# Shaping a helical minibinder for a DUF2384 domain

A tyrosine sits on a loop of this target, offering a binder both an aromatic face and a hydroxyl group. The target is a DUF2384 domain-containing protein from Actinomycetota, and the site runs from that tyrosine, across a proline-rich stretch, to a phenylalanine on a helix. Structures and binding outcomes here are all computed, and none has been tested by experiment.

Target sequence: MATLLEHLYEGGVVDTADLARVSETNPRSVARWRSKESKPRREAEDRLLELRAVVDLTRTVMSDDAARFWMRSPNPDLGYDKPLDLVAAGQYQRVVDLLLALAEGVTA

Starting binder, 86 residues: MTREERRRQLEREIARLERRLRKLYAEALRLIAQYVDAVEKAAKSSNPARYNRRADELENAISGVERKQQPVVARKRAAERELAAL

A model of the two together, with the target as the first chain:
Amino acid sequence: MATLLEHLYEGGVVDTADLARVSETNPRSVARWRSKESKPRREAEDRLLELRAVVDLTRTVMSDDAARFWMRSPNPDLGYDKPLDLVAAGQYQRVVDLLLALAEGVTA
Amino acid sequence: MTREERRRQLEREIARLERRLRKLYAEALRLIAQYVDAVEKAAKSSNPARYNRRADELENAISGVERKQQPVVARKRAAERELAAL
């Protein structure tokens, strides 16, 4: 768990408030997970793993600075939902599909 | 107003809002690209203060575009819900 959180903080794409929102908790709980004072429930951990998949893929397509803004921008290919909001709503696969299309279709 | 007239009215409104959202998104992308460029120049410059100030200005501008997008998205979604209920 601590390694997962350390990885998610890398590059500055998401912050503690984002992690709390995606895992449906508050920033204090995230801090306790980070310090190993507690562990997230299975559902929270699953949400963080989904977020990691999205963040990792975003960082392969664009710079960390661009990714930070992209995750928070209403996106026309996502019905003007923000990518981060879709991940928080459990719809991360839509974001992954878009990112894979961007990675594959850039040359086409 | 007839049901069909209301439908056409909502469709025109949705199209107008979509055009505005496309323009705002394009503006956001331009600002993000300029932000990335400013940050890269700051990292390579012997005098980064100018580039850091530019990056701060661009971050504020990006936030401004996002604030404009929020109500337009909300209005478009409301119009779409009304259209679906006809």

The binder presents two helices. Its Glu18, Leu21 and Val73 gather around the target's Tyr80, while its Arg77 reaches the target's Gly79 and Asp81. In the middle, binder Tyr25 and Gln69 cover the target's Pro74 to Pro76. At the other end, binder Ile32, Tyr35, Glu59 and Ile62 surround the target's Phe69.

Each round mutates the best design so far, called the parent. Mutations always refer to the binder.

## Around the Tyr80 loop

Round 1 brings Arg22→Gln + Gln69→Asp + Arg77→Lys, and the interface is predicted to be less stable. Lys77 keeps the salt bridge to the target's Asp81 but drops arginine's hydrogen bond to the Gly79 backbone. Binder Tyr25 also loses its hold on the target's Asn75, while positions 22 and 69 keep their contacts. Either loss could matter.

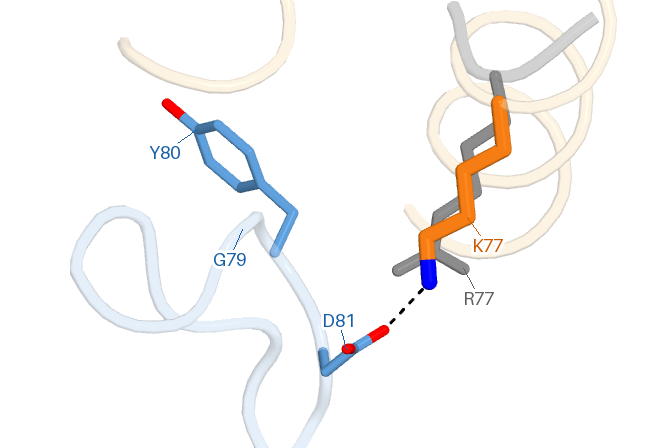
Arg77→Lys beside the target's Gly79, Tyr80 and Asp81, with the old side chain gray, the new one orange and target residues blue. Dashes in these pictures mark polar contacts in a single prediction; the text counts only contacts that most of the models share.

In round 2, Glu18→Gln + Leu21→Ile + Arg77→Gln sharply weakens predicted affinity, leaving no reliable docked structure. Two of these positions lay against the target's Tyr80 and the third paired with Asp81, so one loop's partners all change at once.

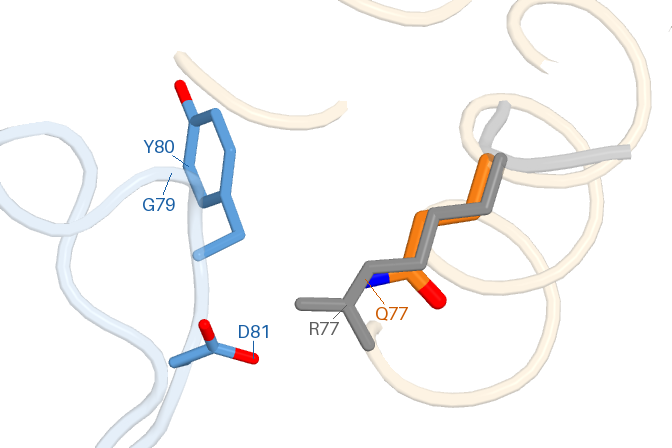
Arg77→Gln, overlaid on the parent's pose, near the target's Gly79, Tyr80 and Asp81.

## The Phe69 helix and its neighbors

Round 3, Ile32→Met + Val39→Ile + Val73→Met, likely makes a far poorer interface, and the binder cannot be placed with confidence. Ile32 rested on the target's Ala66 and Phe69, Val39 grazed Asp65, and Val73 met Tyr80. Longer side chains may fit these spots badly, though their effects cannot be separated.

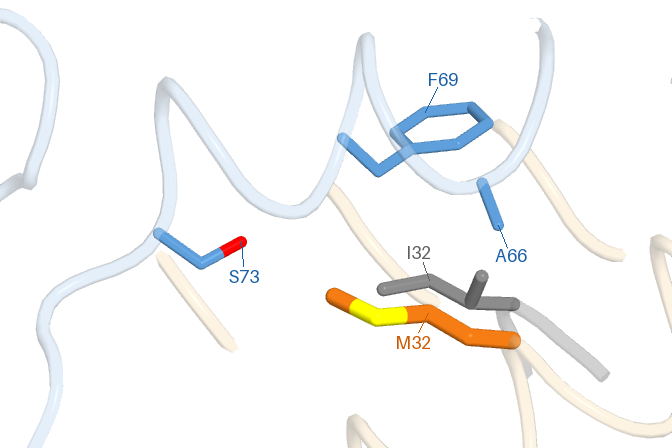
Ile32→Met with the target's Ala66, Phe69 and Ser73.

Given Ile62→Phe + Arg77→Leu, round 4 is expected to fall short of the parent. Phe62 still meets the target's Phe69 and adds Ser73, and binder Glu66 finds a salt bridge to the target's Lys82. But leucine cannot replace arginine's polar bonds, and position 77 comes away from the target.

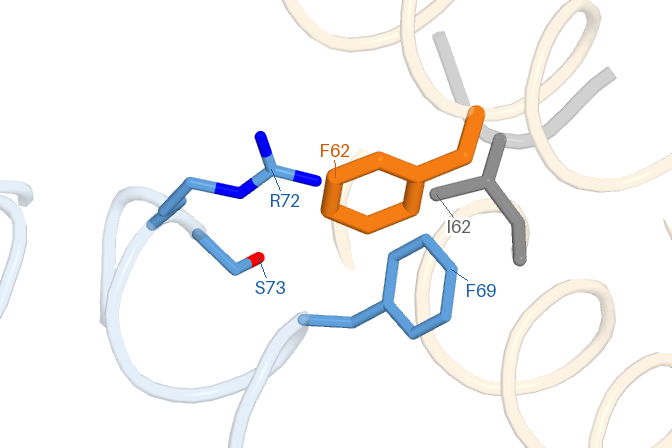
Ile62→Phe among the target's Phe69, Arg72 and Ser73.

With Tyr35→Pro + Val36→Ala in round 5, modelled association is strongly disfavored and no dependable pose emerges. Tyr35 lay across the target's Asp65 and Phe69 and hydrogen-bonded to Arg68, while Val36 covered Ala66. Proline removes the ring and hydroxyl, and may distort the binder's first helix too.

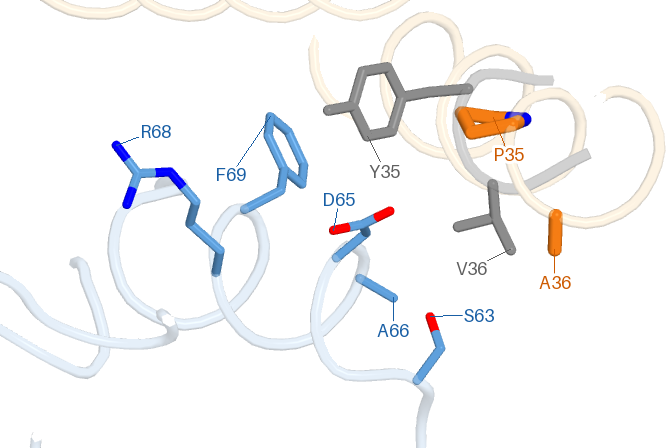
Tyr35→Pro + Val36→Ala facing the target's Ser63, Asp65, Ala66, Arg68 and Phe69.

## From Pro74 to Asp81

The round 6 variant, Tyr25→Gln + Gln69→Tyr + Arg77→Asn, is predicted to be a much weaker binder, again without a trustworthy pose. It gives up the ring that lay on the target's Asn75 and Pro76, adds bulk at Pro74 and shortens the reach toward Asp81. Prolines pack well against aromatic rings, so losing Tyr25 is one plausible cause.

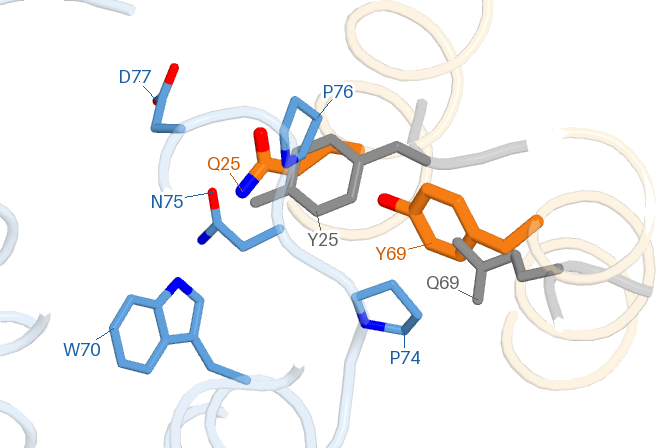
Tyr25→Gln + Gln69→Tyr near the target's Trp70, Pro74, Asn75 and Pro76.

After Val72→Leu + Arg77→His in round 7, the modelled interface is more stable, and this design becomes the parent. His77 hydrogen-bonds to the target's Asp81 in place of the salt bridge. Binder Lys76 takes over the bond to Gly79 and leans on Tyr80. Meanwhile binder Val73 shifts from Tyr80 to Pro74, and Glu18 loses its hydrogen bond to Tyr80. Position 72 has no lasting target contact before or after, though leucine generally suits a helix better than valine. Either mutation could be responsible.

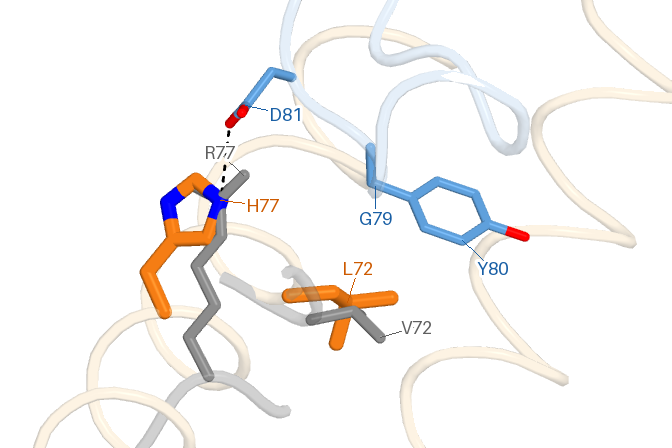
Val72→Leu + Arg77→His near the target's Gly79, Tyr80 and Asp81.

## Side chains over Phe69 and Tyr80

Round 8, Ile62→Leu + Gln69→Ile, greatly lowers predicted affinity, and the docking becomes uncertain. The old residues touched the target's Phe69 and Pro74, respectively. Both replacements are hydrophobic, which suggests that greasiness alone is not enough here.

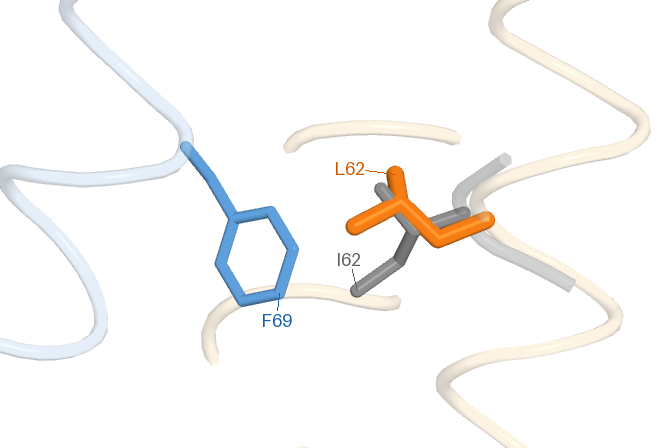
Ile62→Leu, overlaid on the parent's pose, beside the target's Phe69.

In round 9, Ile32→Leu + Glu59→Met probably yields a far worse interface, with no convincing placement. Both positions bordered the target's Phe69, and methionine cannot reproduce Glu59's salt bridge to the target's Arg68.

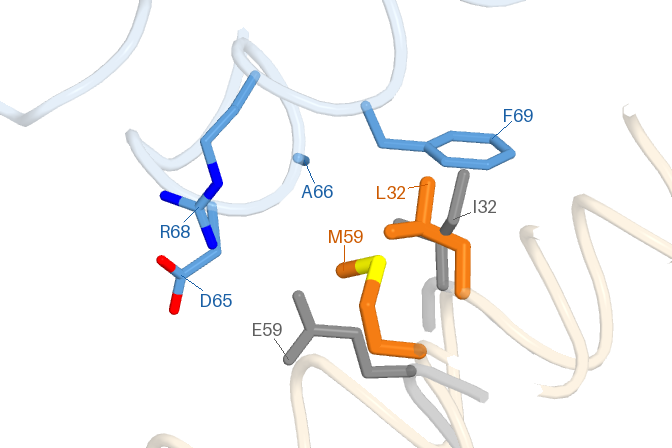
Ile32→Leu + Glu59→Met opposite the target's Asp65, Ala66, Arg68 and Phe69.

With Leu21→Val alone, round 10 is expected to trail the parent by a wide margin. Valine still touches the target's Tyr80, binder Arg22 gains a hydrogen bond to it, and binder Tyr25 reaches the target's Ser73. These contacts do not explain the drop. Leucine's shape may matter, since valine and round 2's isoleucine both branch closer to the backbone.

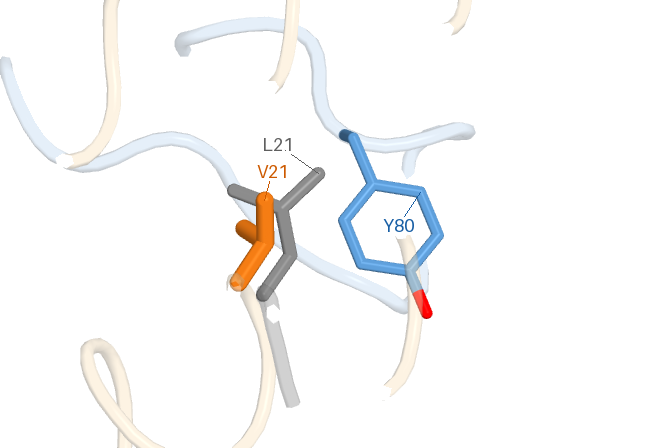
Leu21→Val against the target's Tyr80.

## Ser73 and the two flanks

For round 11's Ala28→Val, computed association is favored over the parent, and the mutation is carried forward. Alanine made no regular contact, and valine only brushes the target's Ser73. However, binder Glu66 now packs against Ser73 and hydrogen-bonds to it, and binder Val73 returns to Tyr80. Binder Gln69 and Val73 leave Pro74, and Lys76 releases Gly79. The added bulk may subtly reseat the helices.

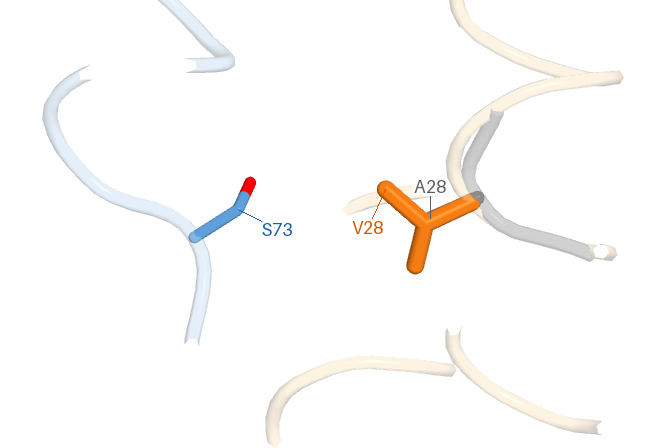
Ala28→Val next to the target's Ser73.

Round 12, Val39→Tyr + Lys76→Tyr, gives a weaker predicted binder. Tyr39 presses on the target's Asp65, which valine only grazed, and Tyr76 sits on Tyr80 as lysine did. Binder Gln69 and Val73 also regain Pro74, so the contacts offer no clear reason for the decline.

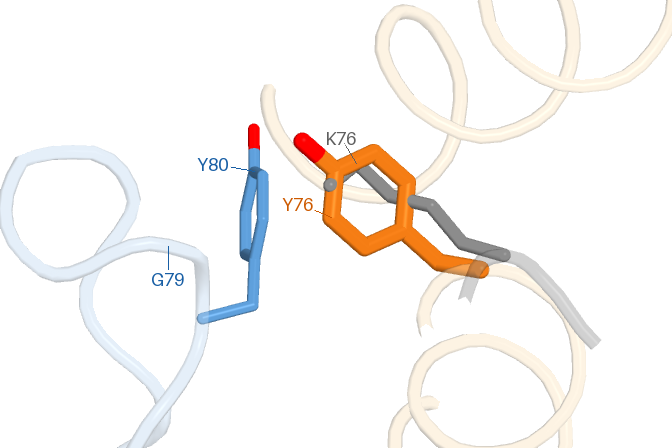
Lys76→Tyr beside the target's Gly79 and Tyr80.

Following Ile32→Val + Val36→Ala in round 13, the predicted interface is less stable. Val32 retains the target's Ala66 and Phe69, and binder Gln69 recovers Pro74, but Ala36 no longer reaches Ala66. Trimming both side chains probably leaves this patch underpacked.

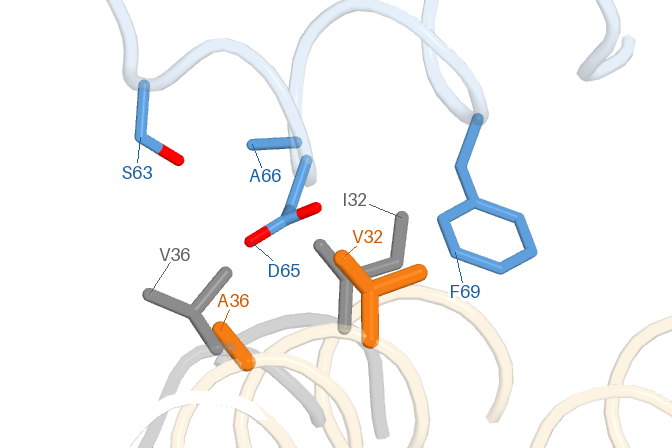
Ile32→Val + Val36→Ala facing the target's Ser63, Asp65, Ala66 and Phe69.

Round 14, Ile62→Glu, severely weakens predicted affinity. Glutamate stays against the target's Phe69 and adds a hydrogen bond to Ser73, while binder Lys76 slips off Tyr80. A charge against an aromatic face is likely costly. Since the phenylalanine and leucine variants also lost ground, albeit alongside other mutations, isoleucine's shape may count too.

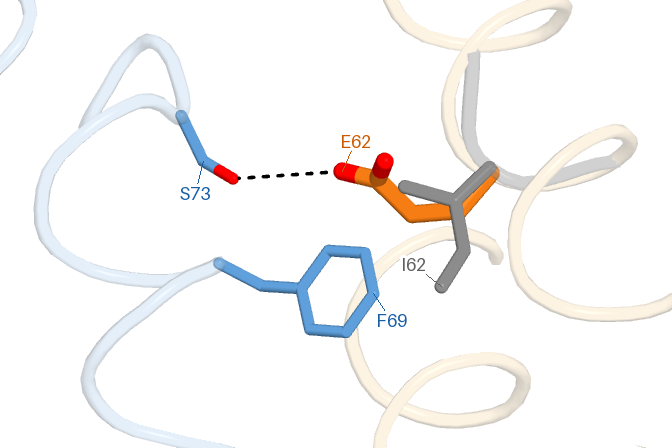
Ile62→Glu between the target's Phe69 and Ser73.

## Tyr80 and the proline stretch

In round 15, Glu18→Asp likely leaves the interface about as good as the parent's, and the parent is kept. Aspartate hydrogen-bonds to the target's Tyr80, which glutamate now only skims. Such a bond may be worth little if water can satisfy the same groups.

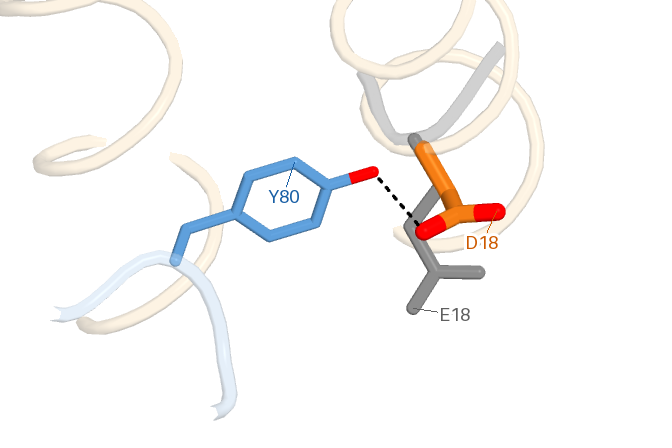
Glu18→Asp beside the target's Tyr80.

Given Tyr25→Trp + Glu66→Asp + Lys76→Phe, round 16 is expected to surpass the parent, and all three mutations are kept. Trp25 gives up tyrosine's hydrogen bond to the target's Asn75 but spreads across Ser73, Pro74, Asn75 and Pro76. Asp66 trades contacts with the target's Ser73 and Pro74 for a salt bridge to Lys82, and Phe76 replaces lysine against Tyr80. Binder Gln69 and Val73 settle on Pro74, with Val73 leaving Tyr80. Broader aromatic packing and the new charge pair may both help, but no mutation is tested alone.

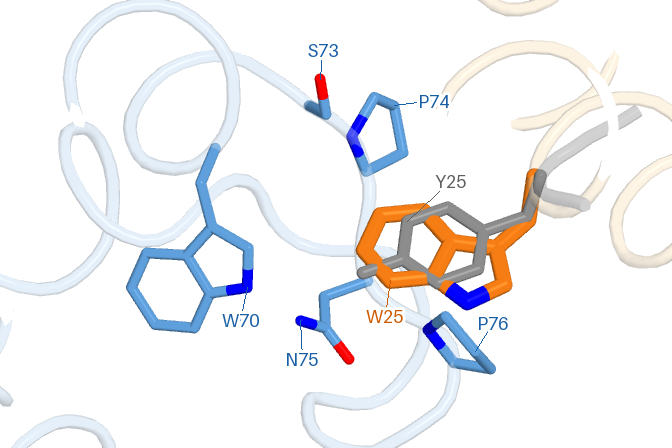
Tyr25→Trp with the target's Trp70, Ser73, Pro74, Asn75 and Pro76.

## The whole interface

The round 16 design is the best overall, with a confidently modelled interface and far better predicted binding than the start. It carries Tyr25→Trp + Ala28→Val + Glu66→Asp + Val72→Leu + Lys76→Phe + Arg77→His.

Final binder: MTREERRRQLEREIARLERRLRKLWAEVLRLIAQYVDAVEKAAKSSNPARYNRRADELENAISGVDRKQQPLVARFHAAERELAAL

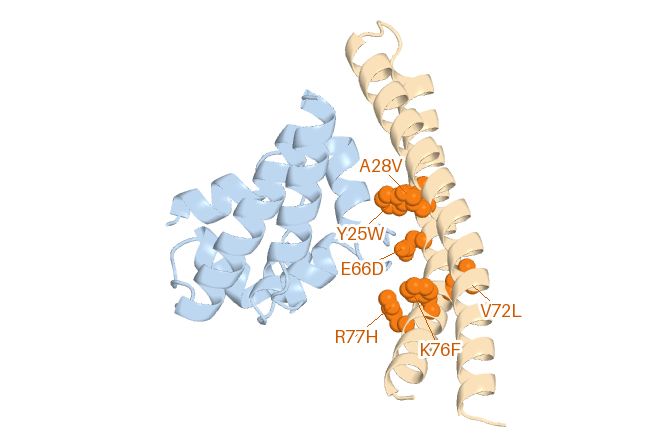
The final complex, with the target pale blue, the binder pale orange and side chains that differ from the start as orange spheres.

Around the target's Phe69 and Ala66, the predictions favor closely fitted hydrophobic residues: binder Ile32, Val36 and Ile62, with Tyr35 and Glu59 also bonding to the target's Arg68. Over the target's Ser73 to Pro76, they favor a broad aromatic ring at binder position 25, valine at 28, and Gln69 and Val73 alongside.

At the target's Tyr80, the favored design uses Leu21 and Phe76, and position 18 appears to accept either acidic residue. Binder His77 and Asp66 supply polar partners for the target's Asp81 and Lys82.

The predictions argue against shortening Leu21 or putting an acid at position 62 and, less directly, against proline at 35 or smaller side chains over Ala66. Swaps that look conservative deserve care, and an extra hydrogen bond does not guarantee better predicted binding.